# Binder design against a bacterial DUF5666 domain-containing protein

Target, a bacterial DUF5666 domain-containing protein: MIRSFNSLMLIASFIALALGQPASAQEVVPDGKGSAKSAQDAARARERQATRSPEKDAEADRHTPKPVQGAEPDHIRGQITKVDESSIVVKTKNGRTVRVALTDKLTIISLSKGSFTDVDFGTYVGAVAVRLDEYSPIIRDSLSWLHRGFELRIIDEKLRGIALGHKKWDLTPDSIIAHGWVDDLEIRVLSIKYGPTEEEETDVEVPRDVPILKMSLGDKSLIKAGAHVFAGAQKGSDGKYVAGFLFVGRDGIVPPL

Starting minibinder: MKKLTEEEKEKIRARIAGLVLAYFLIEQLFANAKGDSEQQERYTARARIAANKIMRLLERLAA

This is the structural model for those sequences.
């Protein structure tokens, strides 16, 4: 016989909830990831969440890379064709060539291949996702909190707090990008928190075909001809672009979004 | 139209969340009965996340 122990526990929790009784969750260890995890790990993640504050997250955000002040940044995507001592030349998709100056304050972010097995409670992540629309409009409105992921970024601790929040994205009209910490994790569904309230949460399922990237702090050794980059650059008073941040794909990785 | 209090809104949200959980559990049971392991896993994960949200919401309402 199929012994779906976890399904029975979910049914018991629902029945206890409907009767106004506490669920037996105290005796049930939630399966909090794609492999078995103890209830202690879930409790620790919730404790980290419960002690987080907007001031702490705002302070962490102040330590993340920021664009150069005084000009609106342009987004330059392409492949490096030339590397000079203090600048790079980038060929964009439309064939234009743009020179971008690199300063000592440049933040370099390395993109490499990641794995869902690196996702744990409290891991700082980013996700590009869309709302689920596989149901009737009535059901879809009730499921407005659940999204289907199209890209997951696992973000190294040195970059924790980068781009914290939930924003519209340009993959599709309904797409979003959310950055935050993993507050809940069940198999391949994760809850991304970006603030202390219940509303400051984006839930994302990550099917096995979703590309997963690892984002880490890089250095100038990544800046080579042939590398694929995404630069946030501001136009200086002399009309030249100056990069505030540079995402560099390792080993031929092209930033997918 | 009558304006609902925040407590009344929270109680309505709890009932809707309960219906969503029930829907996920039903779909999980059907997938299990069909031997569709991918759908079973998918709805198990969805149901567990929904249940965790309901438990947190009920803890707030009981406070």
């Amino acid at each position: 016989m199929i012994r779906s122990f976890n399904s029975l526990m979910l049914i018991a929790s629902f029945i206890a909830l409907a009767l106004g009784q506490p669920a037996s969750a105290q005796e049930v260890v939630p399966d909090g990831k794609g492999s078995a995890k103890s209830a202690q790990d879930a409790a620790r993640a919730r404790e980290r969440q419960a002690t987080r504050s907007p001031e702490k997250d705002a302070e962490a955000d102040r330590h993340t890379p920021k664009p150069v002040q005084g000009a609106e940044p342009d987004h330059i995507r392409g492949q490096i064709t030339k590397v000079d001592e203090s600048s790079i030349v980038v060929k964009t998709k439309n064939g234009r060539t743009v020179r971008v100056a690199l300063t000592d304050k440049l933040t370099i972010i390395s993109l490499s291949k990641g794995s869902f097995t690196d996702v744990d409670f409290g891991t700082y992540v980013g996700a590009v996702a869309v709302r689920l629309d596989e149901y009737s409009p009535i059901i879809r409105d009730s499921l407005s909190w659940l999204h289907r992921g199209f890209e997951l970024r696992i973000i190294d601790e040195k970059l924790r707090g980068i781009a914290l929040g939930h924003k519209k994205w340009d993959l599709t009209p309904d797409s979003i990008i959310a950055h935050g910490w993993v507050d809940d994790l069940e198999i391949r569904v994760l809850s991304i928190k970006y603030g202390p309230t219940e509303e400051e949460e984006t839930d994302v399922e990550v099917p096995r075909d979703v590309p997963i990237l690892k984002m880490s702090l890089g250095d100038k050794s990544l800046i080579k001809a042939g590398a694929h980059v995404f630069a946030g650059a501001q136009k200086g008073s002399d009309g030249k672009y100056v990069a505030g941040f540079l995402f560099v794909g390792r080993d031929g990785i092209v930033p997918p979004l | 139209m009558k304006k609902l209090t925040e407590e009344e809104k929270e109680k309505i949200r709890a009932r809707i969340a309960g219906l969503v959980l029930a829907y996920f559990l039903i779909e999980q049971l059907f997938a299990n009965a069909k031997g569709d392991s991918e759908q079973q896993e998918r709805y198990t994960a969805r149901a567990r996340i929904a249940a965790n949200k309901i438990m947190r919401l009920l803890e707030r309402l009981a406070a």

All complexes here are computed models, and the binding outcomes drawn from them are predictions rather than measurements.

## Round 1: L29F

L29F puts an aromatic ring in the binder's first helix, where the leucine has no consistent target contact. Per the model, it probably does not alter affinity for the target.

F29 only grazes target L19. The binder shifts, and its R42 gains a salt bridge to target E205. The ring likely buries too little surface to matter. The starting design remains the parent sequence.

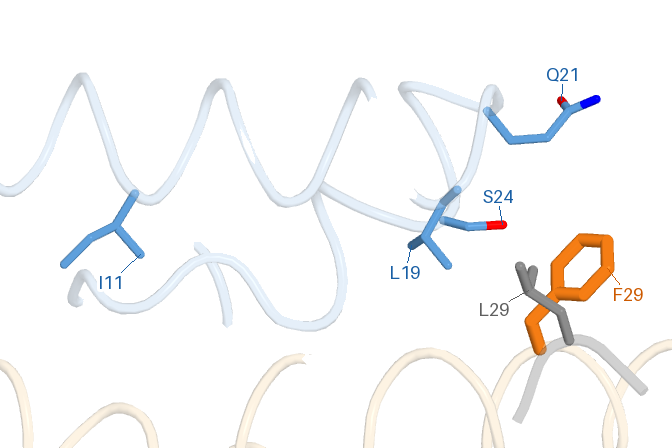
Binder replacement L29F near target L19, Q21 and S24, with the old side chain gray, the new one orange and target residues blue. Each close-up shows one of several predicted models, with close polar atoms joined by dashes; the discussion ignores those that don't recur across predictions.

## Round 2: I49W

Binder I49, in the second helix, rests against target W145, D184, E186 and V189. Logged I49W. Predicted affinity for the target: worsened.

W49 lies against target L143, L146, V189 and D203, and hydrogen-bonds to D203. The binder moves and picks up other contacts, but its A45 leaves target V189, while its N52 packing and R56 salt bridge with target D184 are lost. The indole is probably too large to fit without displacing its neighbors. I49 stays.

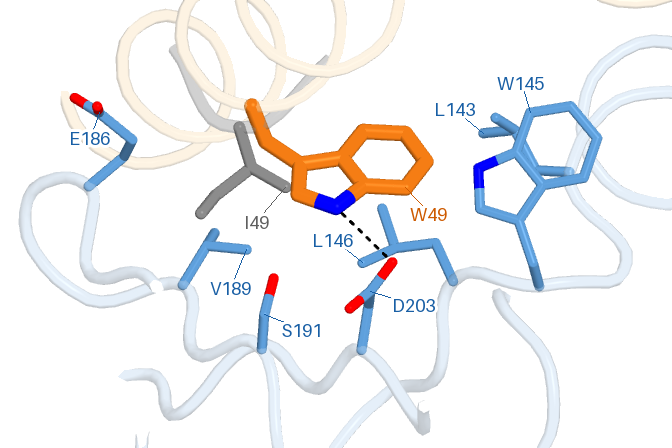
I49W among target L143, W145, L146, E186, V189 and D203.

## Round 3: K53Y

K53Y replaces a second-helix lysine that lies along target W145 and forms salt bridges with target E201 and D203. Judged against the parent sequence, the variant's predicted hold on the target is far looser.

The model cannot place this variant reliably, so its contacts are unknown. Lysine plausibly suits the site by offering a hydrocarbon stem to the tryptophan and a positive tip to two carboxylates. Tyrosine is bulkier and lacks the charge. K53 stays.

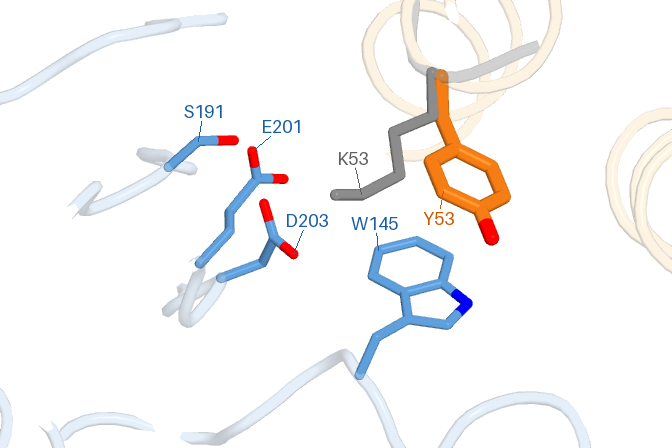
K53Y laid onto the earlier pose, beside target W145, S191, E201 and D203.

## Round 4: K2R

Binder K2 sits in the N-terminal loop, without a regular target partner. Per the model, K2R probably leaves affinity unchanged.

The pose moves, but R2 finds no partner either. Exchanging positive side chains away from the interface would be expected to do little. The replacement is not kept.

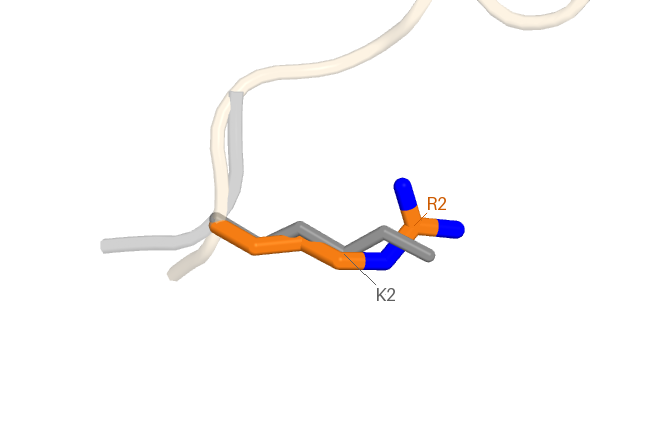
K2R, with the old binder laid onto the new pose and no target residue close enough to draw.

## Round 5: R48T

Binder R48, in the second helix, both leans on target E186 and forms a salt bridge with it. Logged R48T. Predicted affinity for the target: greatly worsened.

T48 still touches E186, without the charge pairing. In the shifted pose, binder V20 and R42 gain contacts, but binder T44 leaves target I187, and binder N52 loses its packing on target D184 and its hydrogen bond to E186. The missing salt bridge need not be the cause: threonine branches at its β-carbon, suits helices poorly, and may unsettle this stretch. R48 stays.

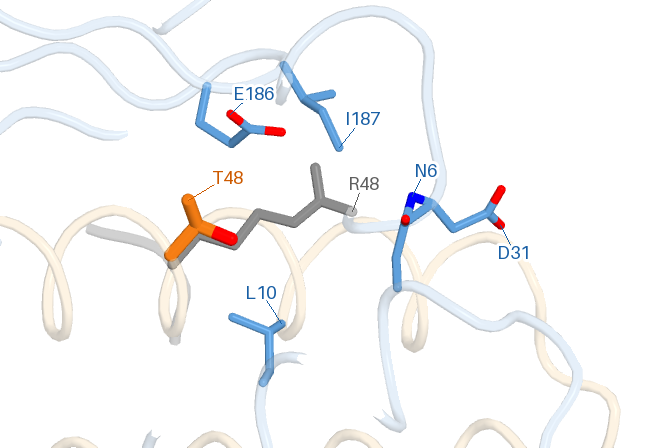
R48T near target E186 and I187.

## Round 6: R48L

R48L replaces the same binder arginine, the partner of target E186, with a hydrophobic residue. Judged against the parent sequence, the variant's modeled hold is neither firmer nor looser.

L48 rests on E186, the pose shifts, and binder R42 pairs with target E205. The salt bridge at position 48 thus looks dispensable. Leucine favors helices and preserves the neighboring contacts that threonine loses, which may explain the difference. The parent sequence is unchanged.

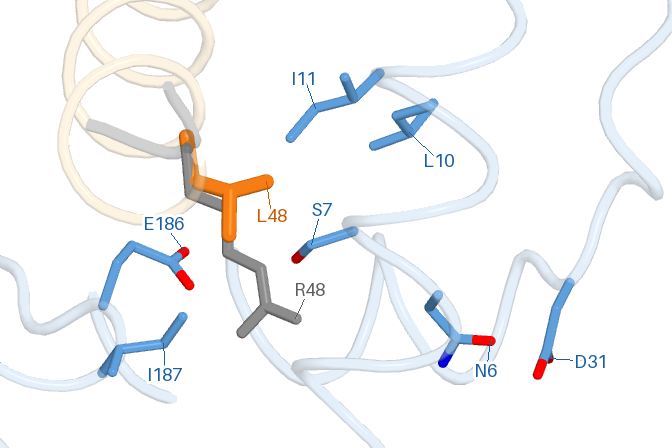
R48L with target L10, I11, E186 and I187.

## Round 7: V20Y

Binder V20, in the first helix, contacts target S142. Per the model, V20Y probably has no real effect on affinity.

Y20 reaches target I139 and W145. Binder R13 now touches target E198, while binder T44 loses target I187. There appears to be room for a ring, but the gains and losses may cancel. V20 stays.

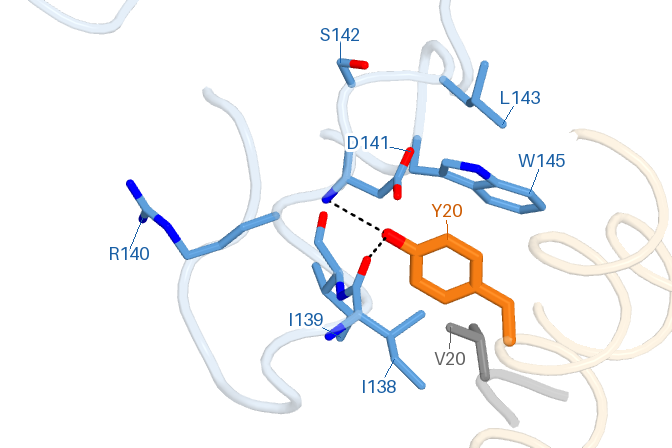
V20Y beside target I139, S142, L143 and W145.

## Round 8: G18S

Binder G18 lies within the first helix and makes no lasting target contact. Logged G18S. Predicted affinity for the target: greatly improved.

The complex adopts a different pose, in which S18 just brushes target S142. So slight a contact does not explain the gain. Glycine is flexible and unfavorable inside helices, so serine may steady the helix or favor a better seating on the target. The G18S variant becomes the parent sequence.

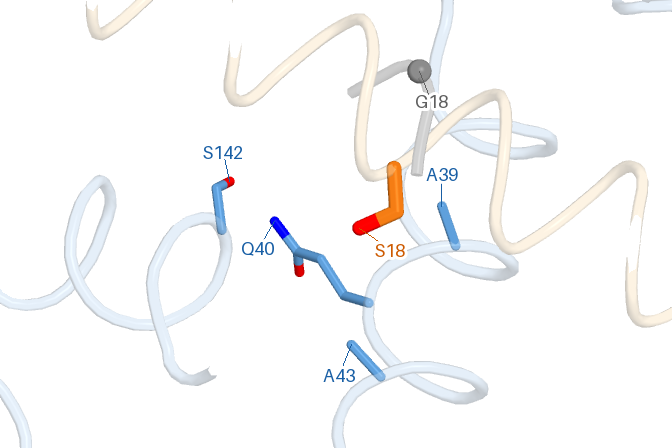
G18S, with the old binder laid onto the new pose, near target A39, Q40, A43 and S142.

## Round 9: I12Y

I12Y alters a first-helix binder position with no consistent target contact. Judged against the new parent sequence, the variant's predicted hold is about as firm.

Y12 makes only glancing contact with target E198, probably too little to add anything. I12 stays.

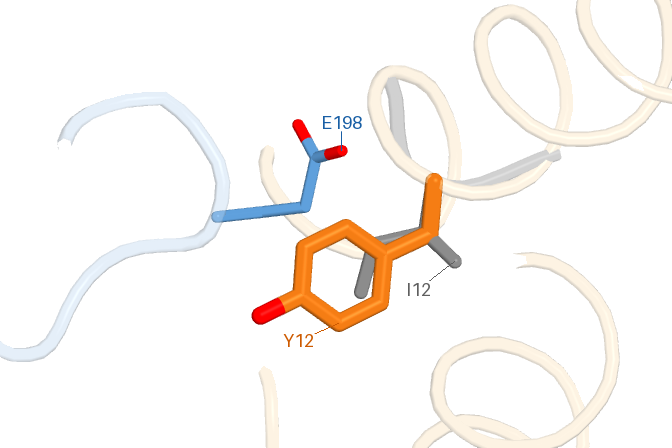
I12Y near target E198, with the old binder laid onto the new pose.

## Round 10: A45M

Binder A45, in the second helix, sits against target I187 and V189. Per the model, A45M probably lowers affinity for the target.

M45 keeps both partners and adds target R188 and E205. The pose shifts, with new packing from binder A22, Y43 and R46. These extra contacts do not account for the decline. Alanine may let the helix approach closely, whereas methionine props it away. A45 stays.

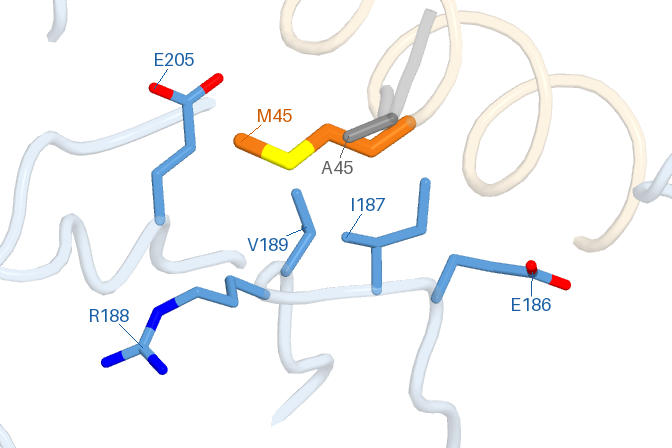
A45M against target E186, I187, R188, V189 and E205.

## Round 11: E10T

Binder E10 is in the first helix and has no regular target partner. Logged E10T. Predicted affinity for the target: worsened.

T10 has no partner either, yet the binder takes a different pose. Direct contacts offer no explanation. As at position 48, threonine may weaken a helix that the old residue supports. The replacement is dropped.

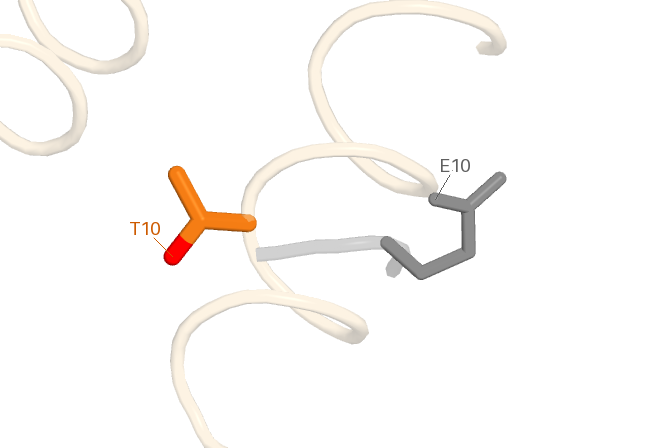
E10T, with the old binder laid onto the new pose and no target residue within drawing range.

## Round 12: K34D

K34D reverses a charge in the loop between the binder's helices, where the lysine has no lasting target contact. Judged against the parent sequence, the variant's computed hold is essentially the same.

D34 also stays clear of the target. With a shift in pose, binder R15 pairs with target E201 and binder R60 touches target E198. The loop position likely lies too far out for its charge to matter. K34 stays.

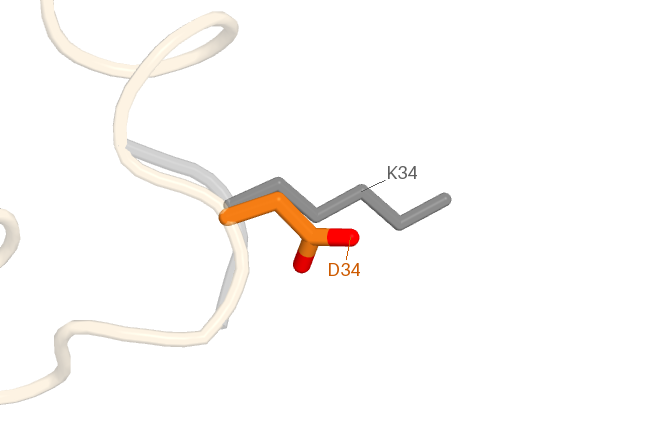
K34D, with the old binder laid onto the new pose and no target residue nearby.

## Round 13: R48A

In the current parent sequence, binder R48 rests on target E186 without a salt bridge. Per the model, R48A probably does not change affinity.

Even A48 reaches E186. As the binder shifts, its Y23 meets target S7 and L10, its F30 meets target R3, and its R15 loses a salt bridge to target E198. Arginine, leucine and alanine all favor helices, suggesting that helix preference matters more here than size or charge, although alanine is tested in a different parent sequence. R48 stays.

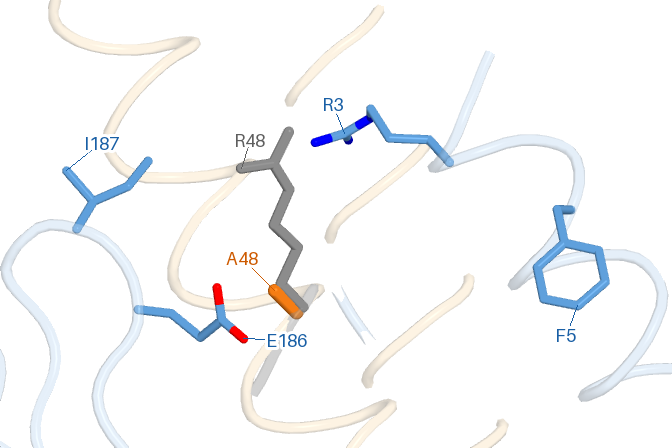
R48A with target R3, F5, E186 and I187.

## Round 14: R42K

Binder R42, early in the second helix, only skims target E205. Logged R42K. Predicted affinity for the target: maintained.

K42 lies against E205, and the shifted pose brings binder A22 onto target S142. Either long, positive side chain seems acceptable beside this acidic surface. The replacement is not carried forward.

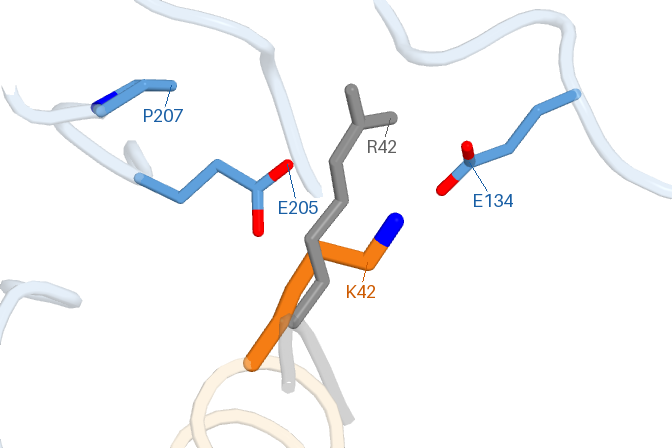
R42K near target E134, E205 and P207.

## Round 15: N52Q

N52Q lengthens a second-helix binder side chain that packs against target D184 and hydrogen-bonds to both D184 and E186. Judged against the parent sequence, the variant's predicted hold is looser.

Q52 still touches D184 but loses both hydrogen bonds. It instead bonds to the backbone of target S35 and contacts target S38 and A39. Binder R15 also loses its salt bridge to target E198. The extra methylene probably carries the amide past the two acids that asparagine reaches. N52 stays.

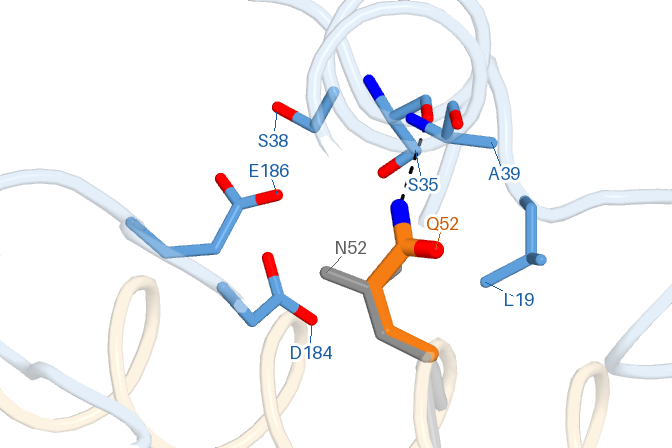
N52Q, with the old binder laid onto the new pose, among target S35, S38, A39, D184 and E186.

## Round 16: A17Q

Binder A17, in the first helix, has no consistent target contact. Per the model, A17Q probably neither raises nor lowers affinity.

Q17 finds no steady partner. The pose shifts, and the salt bridge between binder R15 and target E198 disappears, apparently at little cost. Glutamine is comfortable in helices, which may be why it is tolerated. A17 stays.

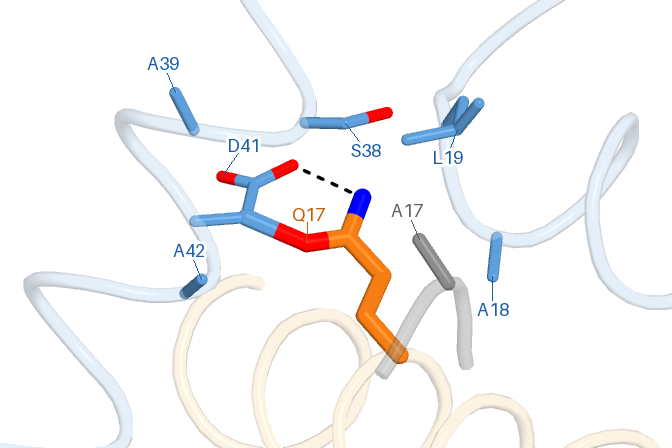
A17Q near target A18, L19, S38, A39, D41 and A42.

## Round 17: R46F

Binder R46, in the second helix, forms salt bridges with target E134 and E205, hydrogen-bonds to target Y135 and lies against target L146. Logged R46F. Predicted affinity for the target: improved.

F46 nestles against target L132, L146, V189 and E205. In the shifted pose, binder R42 and Y43 gain hydrogen bonds to target Y135, and binder R15 trades target E198 for E201. Binder R42 also pairs with E134 and E205 in this complex. The ring probably fills a hydrophobic patch better than arginine does, while R42 satisfies the acids at its rim. R46F is kept.

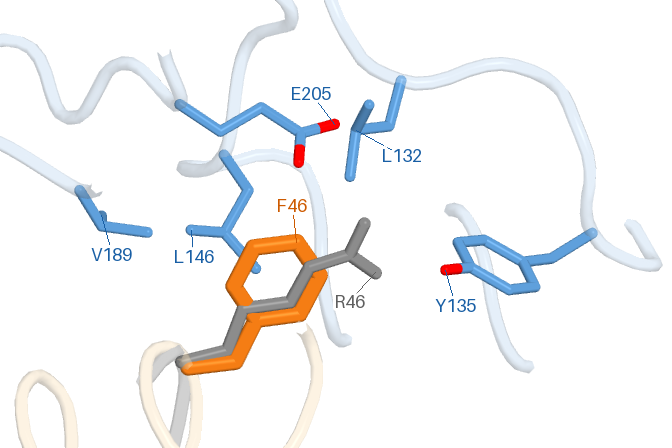
R46F, with the old binder laid onto the new pose, among target L132, Y135, L146, V189 and E205.

## The resulting design

The best design combines G18S and R46F. Its interface is modeled with confidence, and its predicted binding is far stronger than that of the starting design.

Final sequence: MKKLTEEEKEKIRARIASLVLAYFLIEQLFANAKGDSEQQERYTAFARIAANKIMRLLERLAA

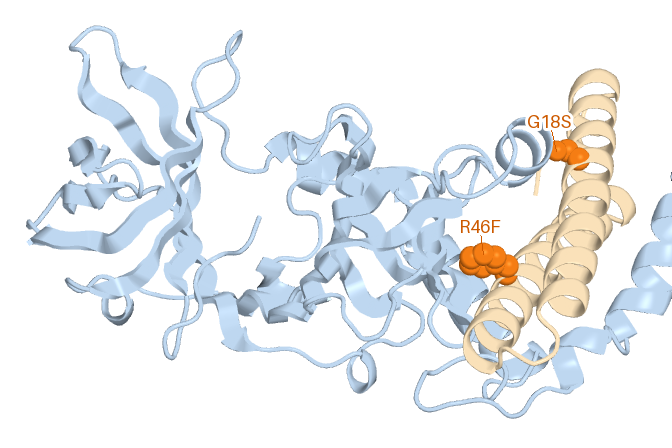
The whole final complex, with the target pale blue, the binder pale orange and the side chains that differ from the start as orange spheres.

## What this target wants from a binder

The predictions favor an interface built around the binder's second helix, with side chains sized closely to their sites. They prefer a small alanine at 45 against target I187 and V189, an aromatic ring at 46 against target L132, L146 and V189, and a medium aliphatic residue at 49 between target W145 and V189.

Around this core, the target is acidic. The models favor the short amide of binder N52 for target D184 and E186, and the long, positive binder K53 for target W145, E201 and D203. Binder position 42, near target E134 and E205, accepts arginine or lysine. Binder R15, E41 and R60 add salt bridges to target E201, R208 and E198, though none is tested directly.

In the first helix, serine is strongly favored over glycine at 18, probably through an effect on the helix or its pose. Binder L19, A22 and I26, also untested, cover target W145 and L143 in the final model.

The predictions argue against methionine at binder position 45, tryptophan at 49, glutamine at 52, tyrosine at 53, and threonine at helical positions 10 and 48. The replacements tried at 2, 12, 17, 20, 29 and 34 make little difference. Added contacts alone are a poor guide: the favored side chains appear to be those that fit their site and leave the helices well seated.